# Nanobody mutations against a Bradyrhizobium multi-ubiquitin domain-containing protein

The target is a multi-ubiquitin domain-containing protein from Bradyrhizobium, possibly a single domain of it: MTSQAIEDTEKKPDDHGKDFVEVSIDGKPKSIHRGSYTLPDLKQALGVDASLDLDVIEKDGAFHTIGDNERTTVKEGEKFISHVKKGGSS

The starting nanobody, numbered sequentially along its chain, is: QVQLVESGGGSVQAGGSLRLSCVASGDTFSIYVMGWFRQAPGKEREGVAALLVGFGYTYYADSVKGRFTVSLDNAKNTVYLQMNSLKPEDTALYYCAASKDYPRNLSIESDYDYWGQGTQVTVSA

The two are predicted to dock like this:
Amino acid sequence: MTSQAIEDTEKKPDDHGKDFVEVSIDGKPKSIHRGSYTLPDLKQALGVDASLDLDVIEKDGAFHTIGDNERTTVKEGEKFISHVKKGGSS
Amino acid sequence: QVQLVESGGGSVQAGGSLRLSCVASGDTFSIYVMGWFRQAPGKEREGVAALLVGFGYTYYADSVKGRFTVSLDNAKNTVYLQMNSLKPEDTALYYCAASKDYPRNLSIESDYDYWGQGTQVTVSA
């Protein structure tokens, strides 16, 4: 029994596949890292002003406003819309 | 008032293609979304595809993803539905719809204010 097999596994985990995905923000393509984002980090990655709301269009066609404490998993083809907060004491 | 007129329906064999057109006229410059719905006999009308004007975002029902493509020609105020790889299950009356409001859901017919008369698509086995 040889211990050389252990040494062959010292290579670090690779993430060298395409780590960037193309999404859309306000109708324009943007390349950002795939993965999980806080809302502030997502706005920064998309170039969206921190004071705006950010919606994502869900698979079922619904517009979902991303909450302040909500993490968003970004993957290929996500569609985002920024907008001023809807007024509304309705 | 917005008026919508569909055309391009017809009969095809399974595996065939059709392209539907919907021409919008009247007060069209404030339309936010245009969409396609369909209704098979004895079934409820269902959302098929939609396009957000200005953003170019599209939505597709799962049953048509990869086979149908919605597109817009702004200069002609015309939305198209390219339907490829048609199946008998796609047989339905197809409607064009539009809204001047920011929708809550692209697939829900109550979010659309204007409707065309429909064009029949029939796909035979």
């Amino acid at each position: 029994m040889t211990s050389q097999a252990i040494e062959d596994t010292e290579k670090k985990p690779d993430d060298h596949g395409k780590d960037f995905v193309e999404v859309s923000i306000d109708g324009k393509p943007k390349s950002i890292h795939r993965g999980s984002y806080t809302l502030p980090d997502l706005k920064q990655a998309l170039g969206v002003d921190a004071s705006l709301d950010l919606d994502v269009i869900e698979k079922d066609g619904a517009f979902h406003t991303i909450g302040d404490n909500e993490r968003t998993t970004v993957k290929e083809g996500e569609k985002f819309i920024s907008h001023v907060k809807k007024g509304g004491s309705s | 008032q917005v008026q919508l007129v569909e055309s391009g329906g017809g009969s095809v064999q399974a595996g065939g293609s059709l392209r539907l057109s919907c021409v919008a006229s009247g007060d069209t410059f404030s339309i936010y979304v245009m969409g396609w719905f369909r209704q098979a006999p004895g079934k409820e009308r269902e959302g098929v595809a939609a396009l957000l004007v200005g953003f170019g975002y599209t939505y597709y029902a799962d049953s048509v993803k990869g086979r149908f493509t919605v597109s817009l020609d702004n200069a002609k105020n015309t939305v198209y539905l390219q339907m490829n790889s048609l199946k008998p299950e796609d047989t339905a009356l197809y409607y064009c719809a539009a809204s001047k409001d920011y929708p809550r859901n692209l697939s829900i017919e109550s979010d659309y204010d204007y409707w065309g008369q429909g064009t029949q698509v029939t796909v035979s086995a």

Every structure and binding effect described here is predicted by computation, not measured.

## Tyr57→Lys + Thr58→Val + Arg104→Gly + Leu106→Asn

Problem: In the binder's CDR2, Tyr57 hydrogen-bonds to the backbone of target Ser24, Asp26, Gly27 and Phe80, while Thr58 grazes target Lys79. In CDR3, Arg104 and Leu106 pair backbone to backbone with target Phe63 and Gly61, respectively. Should these mutations be avoided?

Solution: Yes, predicted binding drops sharply, and no reliable pose emerges. Losing Tyr57's ring and hydroxyl may matter, but no mutation is isolated. The starting design remains the incumbent, the best so far.

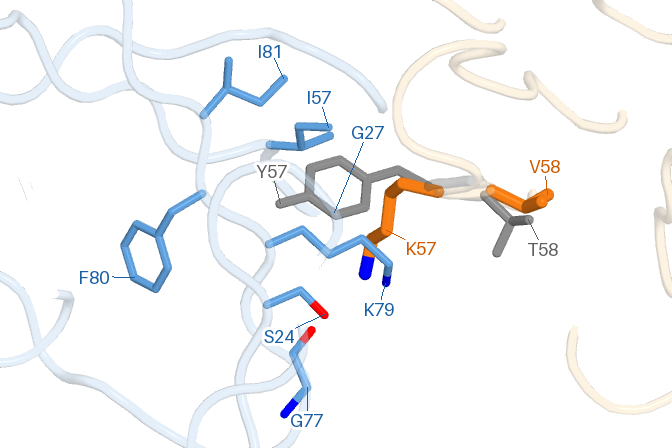
Tyr57→Lys + Thr58→Val overlaid on the earlier pose near target Ser24, Gly27 and Lys79, with old side chains gray, new ones orange and target residues blue. Here and below, any dashes link polar atoms that lie close in one sampled model; the discussion ignores those that don't recur across predictions.

## Asn105→Thr

Problem: Binder Asn105, in CDR3, rests against target Gly61 and Ala62. Is binding diminished in the Asn105→Thr variant?

Solution: Yes, predicted binding is diminished, so Asn105 stays. Threonine keeps the Ala62 contact but trades packing on Gly61 for a hydrogen bond to its backbone. A branched side chain may fit this strand less well.

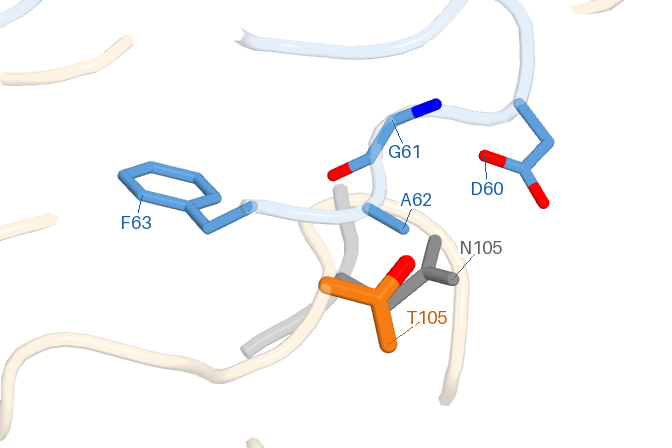
Asn105→Thr beside target Gly61 and Ala62.

## Leu52→Phe + Phe55→Ser + Tyr59→Asn + Tyr102→Phe

Problem: Binder Leu52 and Tyr102 lean on target Phe63, and Tyr102 hydrogen-bonds to target Asp55. In CDR2, Phe55 covers target Asp26, Gly27 and Ile81, and Tyr59 covers target Asp60 and Gly61. Is binding tighter, looser or the same?

Solution: Far looser in the prediction, with no dependable pose. Replacing two rings with small polar groups probably sacrifices packing, and phenylalanine cannot hydrogen-bond to target Asp55. The incumbent stands.

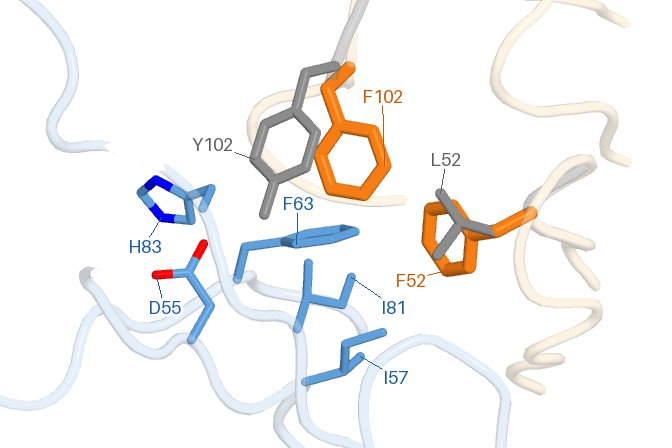
Tyr102→Phe + Leu52→Phe overlaid on the earlier pose near target Asp55 and Phe63.

## Leu106→Phe + Ser107→Arg

Problem: In the binder's CDR3, Leu106 lies against target Gly61 and Phe63, and Ser107 hydrogen-bonds to the backbone of target Asp60. Does this pair of mutations improve complementarity?

Solution: Yes, predicted binding improves, making this the incumbent. Phe106 preserves leucine's contacts, and Arg107 keeps the backbone bond while adding a salt bridge to Asp60. Binder Tyr57 and Asn105 gain hydrogen bonds to target Ser24 and Asp60, respectively, although Tyr102 loses its bond to target Asp55. Charge pairing plausibly helps, but neither mutation is tested alone.

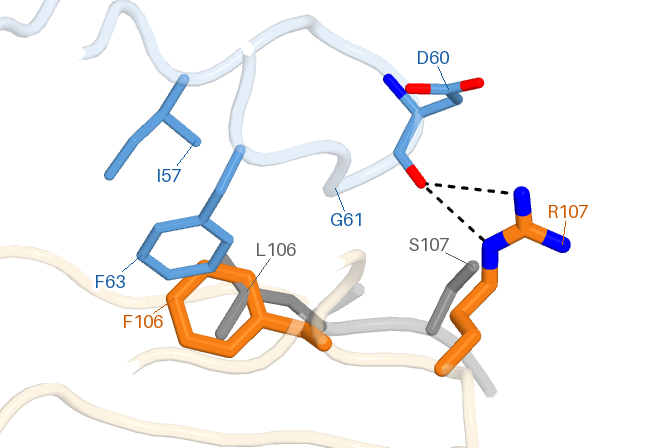
Leu106→Phe + Ser107→Arg near target Asp60, Gly61 and Phe63.

## Arg104→Glu + Asn105→Trp

Problem: Binder Arg104 pairs with the backbone of target Phe63, while Asn105 contacts target Asp60, Gly61 and Ala62. Should these mutations be avoided?

Solution: Yes, computed binding falls steeply and the pose becomes uncertain. Glutamate brings negative charge toward an acidic region, and tryptophan may crowd the paired backbones. Neither is kept.

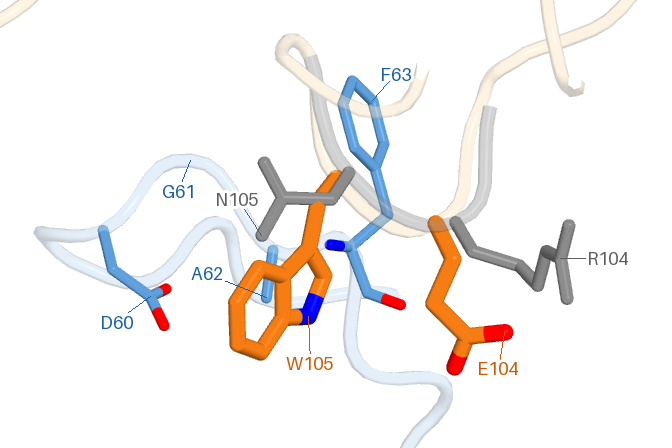
Asn105→Trp + Arg104→Glu overlaid on the earlier pose near target Asp60 through Phe63.

## Pro103→Tyr

Problem: Binder Pro103, in CDR3, sits against target Phe63. Is binding diminished in the Pro103→Tyr variant?

Solution: Yes, it is predicted to be greatly diminished, with no trustworthy pose. Proline restricts the backbone and may hold CDR3 in shape for pairing with the target strand. Pro103 stays.

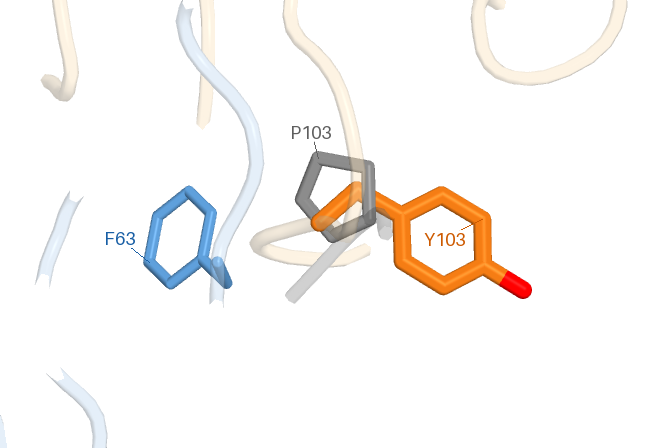
Pro103→Tyr beside target Phe63.

## Tyr102→Arg

Problem: Binder Tyr102 now packs against target Phe63, Ile81 and His83. Does Tyr102→Arg give tighter, looser or the same binding?

Solution: Tighter, as modelled, and this becomes the incumbent. Arginine forms a salt bridge with target Asp55, hydrogen-bonds to His83 and still lies against Phe63 and His83. Its long, positively tipped side chain seems to suit an acid beside aromatic rings. Elsewhere, binder Thr58 gains a backbone hydrogen bond to target Lys79, while Phe55 loses contact with target Gly27 and Tyr57 loses its added bond to target Ser24.

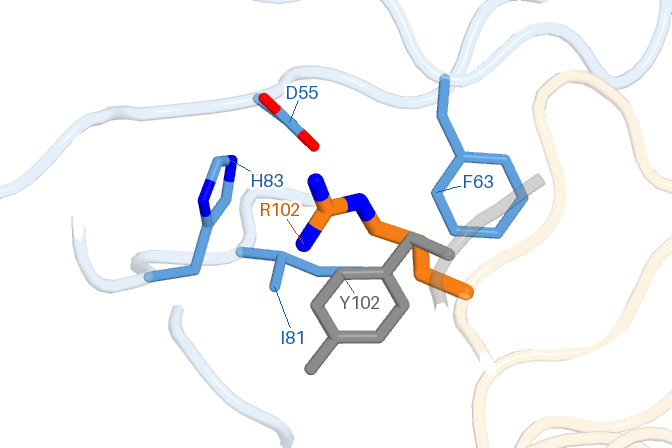
Tyr102→Arg among target Asp55, Phe63, Ile81 and His83.

## Tyr32→Asn + Tyr57→Trp + Arg102→Lys + Phe106→Gln

Problem: Binder Tyr32, in CDR1, brushes target Phe63 and Ile81. Tyr57 bonds to the target backbone, Arg102 pairs with target Asp55, and Phe106 covers target Ile57, Gly61 and Phe63. Do these mutations improve complementarity?

Solution: No, predicted binding worsens greatly, without a credible pose. Lysine preserves the charge, but tryptophan lacks tyrosine's hydroxyl and glutamine offers less nonpolar surface. Any of the four could contribute, and none is kept.

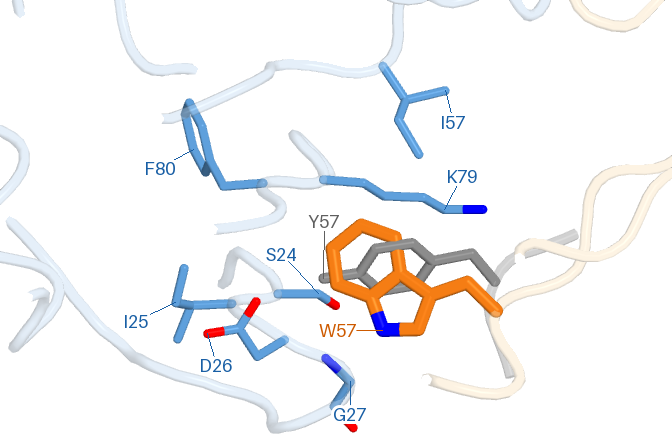
Tyr57→Trp near target Ser24, Gly27 and Phe80.

## Phe55→Asn + Asn105→Asp

Problem: Binder Phe55 touches target Asp26 and Ile81, and Asn105 hydrogen-bonds to the backbone of target Asp60. Should this pair be avoided?

Solution: Yes, expected binding drops sharply, with no settled pose. Asparagine probably covers Ile81 poorly, while aspartate lacks a side-chain hydrogen-bond donor and may repel Asp60. The incumbent stands.

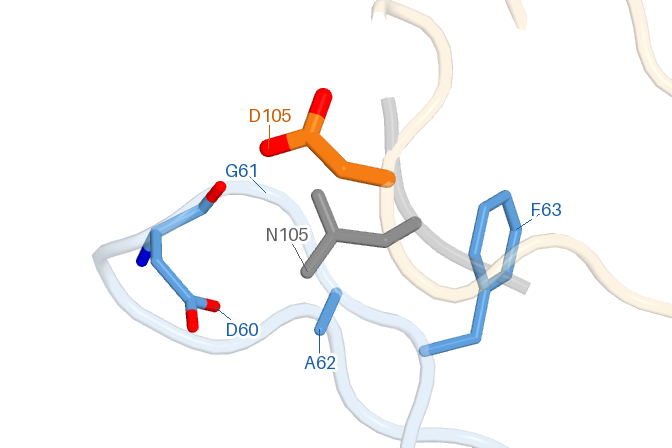
Asn105→Asp near target Asp60, Gly61 and Ala62.

## Gly54→Arg + Ser99→Gly + Asp101→Arg + Glu109→Val

Problem: Binder Gly54, in CDR2, and Ser99, Asp101 and Glu109, in CDR3, make no lasting target contact. Is binding diminished in this variant?

Solution: No, predicted binding is enhanced, and all four enter the incumbent. The new residues make no lasting contact either, although binder Phe55 regains target Gly27. Contacts explain little here. Added positive charge might suit the acidic site, or the loops might settle differently.

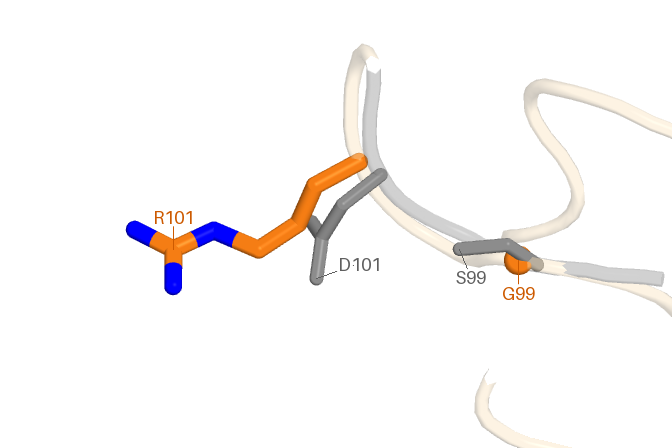
Asp101→Arg + Ser99→Gly, with no target residue close enough to draw.

## Leu52→Tyr + Thr58→Val + Asn105→Ala + Phe106→Ile

Problem: Binder Leu52 touches target Phe63, and Thr58 bonds to target Lys79. Asn105 and Phe106 hydrogen-bond to target Asp60 and Gly61, respectively. Is binding tighter, looser or the same?

Solution: Much looser by prediction, so the incumbent stands. Tyr52 gains a bond to target Gly61, but Val58 and Ala105 make only glancing contact. Ile106 shifts its backbone pairing to target Asp60, and binder Pro103 and Arg104 lose their hold on target Phe63. CDR3 appears to slip out of register.

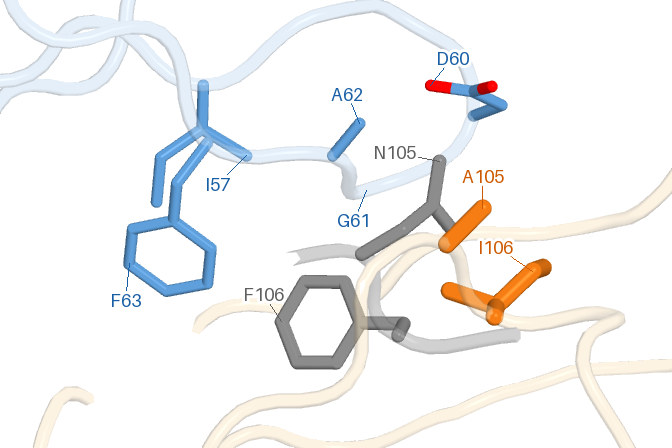
Phe106→Ile + Asn105→Ala near target Asp60, Gly61 and Phe63.

## Tyr32→Phe + Phe55→Asn + Tyr57→Asn + Arg102→Lys

Problem: Binder Tyr32 grazes target Ile81, Phe55 and Tyr57 pack around target Gly27 and Ile81, and Arg102 bridges to target Asp55. Do these mutations improve complementarity?

Solution: No, modelled binding is far worse and no reliable pose is found. Two asparagines probably cannot fill the space left by the CDR2 rings, though the other mutations may contribute. None is kept.

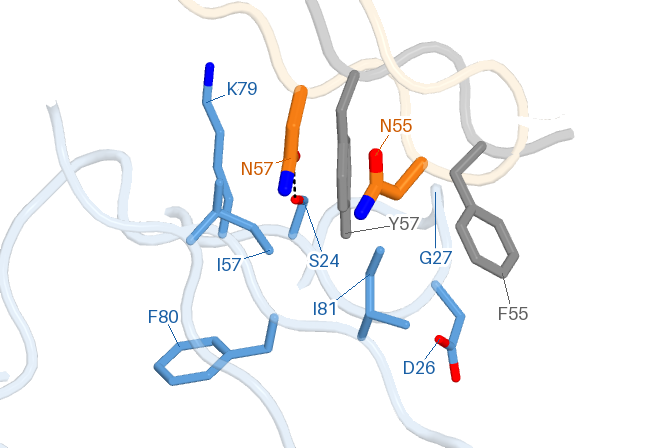
Tyr57→Asn + Phe55→Asn near target Asp26, Gly27 and Ile81.

## Arg102→Tyr

Problem: Binder Arg102 pairs with target Asp55 and rests on target Phe63 and His83. Should Arg102→Tyr be avoided?

Solution: Yes, predicted binding drops steeply, leaving no convincing pose, so Arg102 stays. Losing the salt bridge is a likely cause. Earlier designs hold a pose with tyrosine here, so the severity may depend on the mutations adopted since.

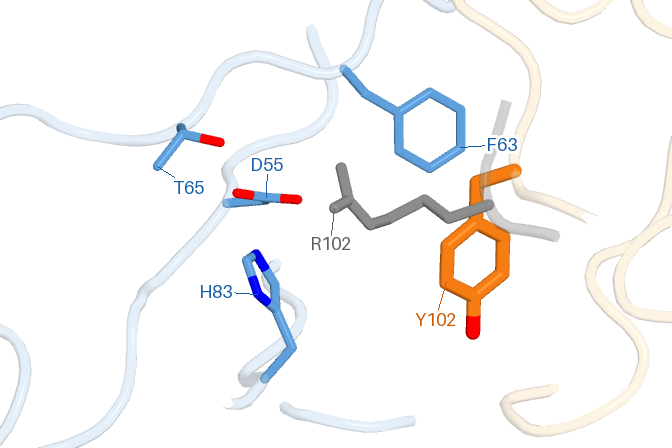
Arg102→Tyr near target Asp55, Phe63 and His83.

## Leu52→Ile + Tyr57→Phe + Tyr59→Thr + Pro103→Trp

Problem: Binder Leu52 and Pro103 touch target Phe63, Tyr57 bonds to the target backbone, and Tyr59 covers target Asp60 and Gly61. Is binding diminished in this variant?

Solution: Yes, computed binding is severely diminished and the pose is unresolved. Phe57 lacks the hydroxyl, and Trp103 echoes the unfavorable Pro103→Tyr, but the individual effects are unknown. The incumbent stands.

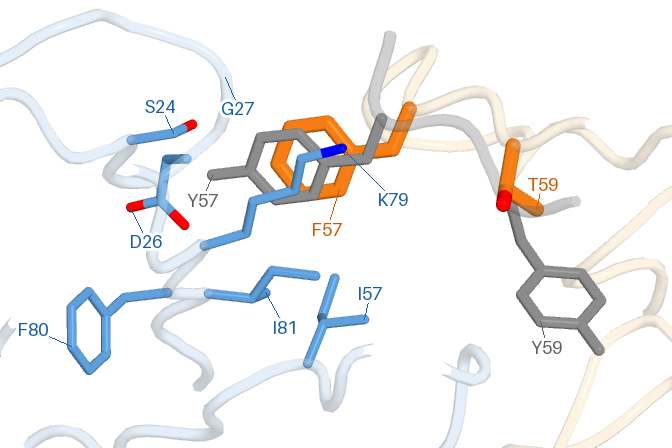
Tyr57→Phe + Tyr59→Thr near target Ser24, Gly27 and Ile57.

## Arg102→Phe + Pro103→Gly + Asn105→Gly + Phe106→Val

Problem: These binder CDR3 residues line the target from Asp60 to Phe63, with Arg102 also reaching target Asp55. Is binding tighter, looser or the same?

Solution: Far looser, as predicted, and none is kept. Phe102 packs broadly, reaching target Ile81 and Lys86, but forms no salt bridge. Val106 keeps the backbone pairing yet misses target Ile57. Both glycines make only faint contact and may leave the loop too flexible.

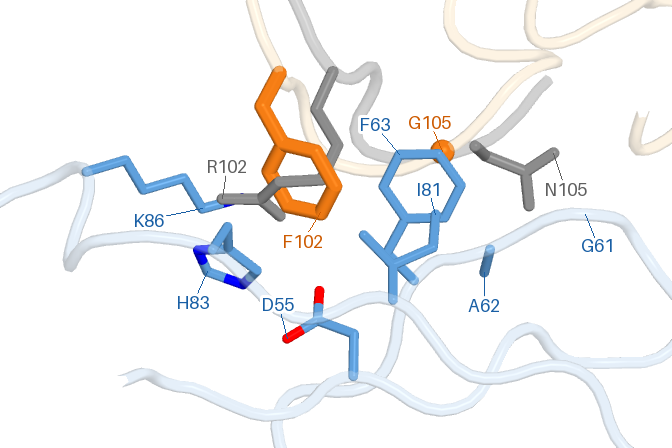
Arg102→Phe + Asn105→Gly near target Asp55, Ala62 and Phe63.

## Tyr32→Phe + Leu52→Ser + Phe55→Leu + Tyr57→Asp

Problem: Binder Tyr32 brushes target Ile81, Leu52 meets target Phe63, and Phe55 and Tyr57 both contact target Asp26, Gly27 and Ile81. Do these mutations improve complementarity?

Solution: No, predicted binding worsens greatly, with no dependable pose. Smaller side chains probably weaken CDR2 packing, and Asp57 may repel target Asp26. The incumbent stands.

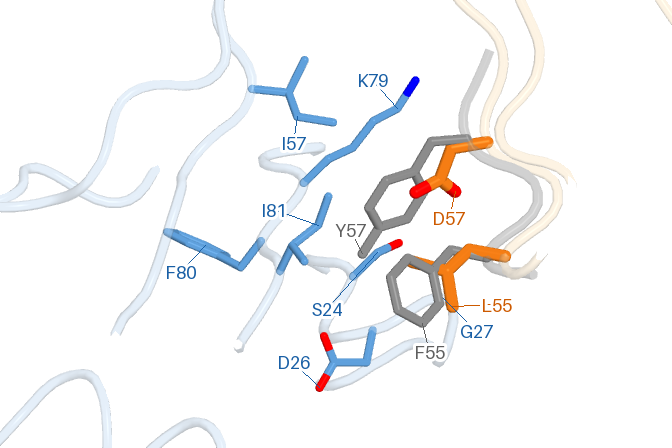
Tyr57→Asp + Phe55→Leu overlaid on the earlier pose near target Asp26, Gly27 and Ile81.

## The best design and what the target wants

The best design carries Gly54→Arg + Ser99→Gly + Asp101→Arg + Tyr102→Arg + Leu106→Phe + Ser107→Arg + Glu109→Val. It is predicted to bind far better than the starting nanobody, with a confidently modelled interface.

Its sequence is: QVQLVESGGGSVQAGGSLRLSCVASGDTFSIYVMGWFRQAPGKEREGVAALLVRFGYTYYADSVKGRFTVSLDNAKNTVYLQMNSLKPEDTALYYCAAGKRRPRNFRIVSDYDYWGQGTQVTVSA

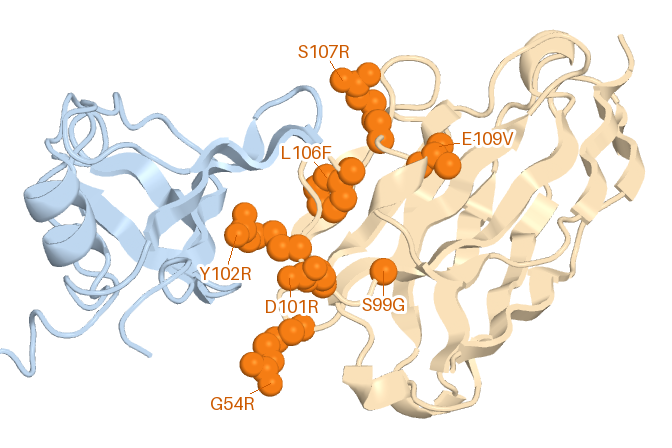
The final complex, with the target pale blue, the binder pale orange and side chains that differ from the start as orange spheres.

The predictions favor a CDR3 that pairs with the backbone of target Gly61 and Phe63 through binder positions 106 and 104. Within that loop, they favor rigid Pro103, the amide of Asn105 and a large nonpolar residue such as Phe106. Arginines at 102 and 107 complement target Asp55 and Asp60. The evidence is most direct for Arg102, Pro103 and Asn105, each tested alone.

In CDR2, the predictions favor keeping Leu52 against target Phe63, Thr58 beside target Lys79, and rings at 55, 57 and 59, with Tyr57 supplying backbone hydrogen bonds to the target. These positions are changed only in combinations, so their individual importance is less certain.

The predictions disfavor shrinking the CDR2 rings, replacing Pro103, removing the charge at 102, or introducing acidic residues near the target's aspartates.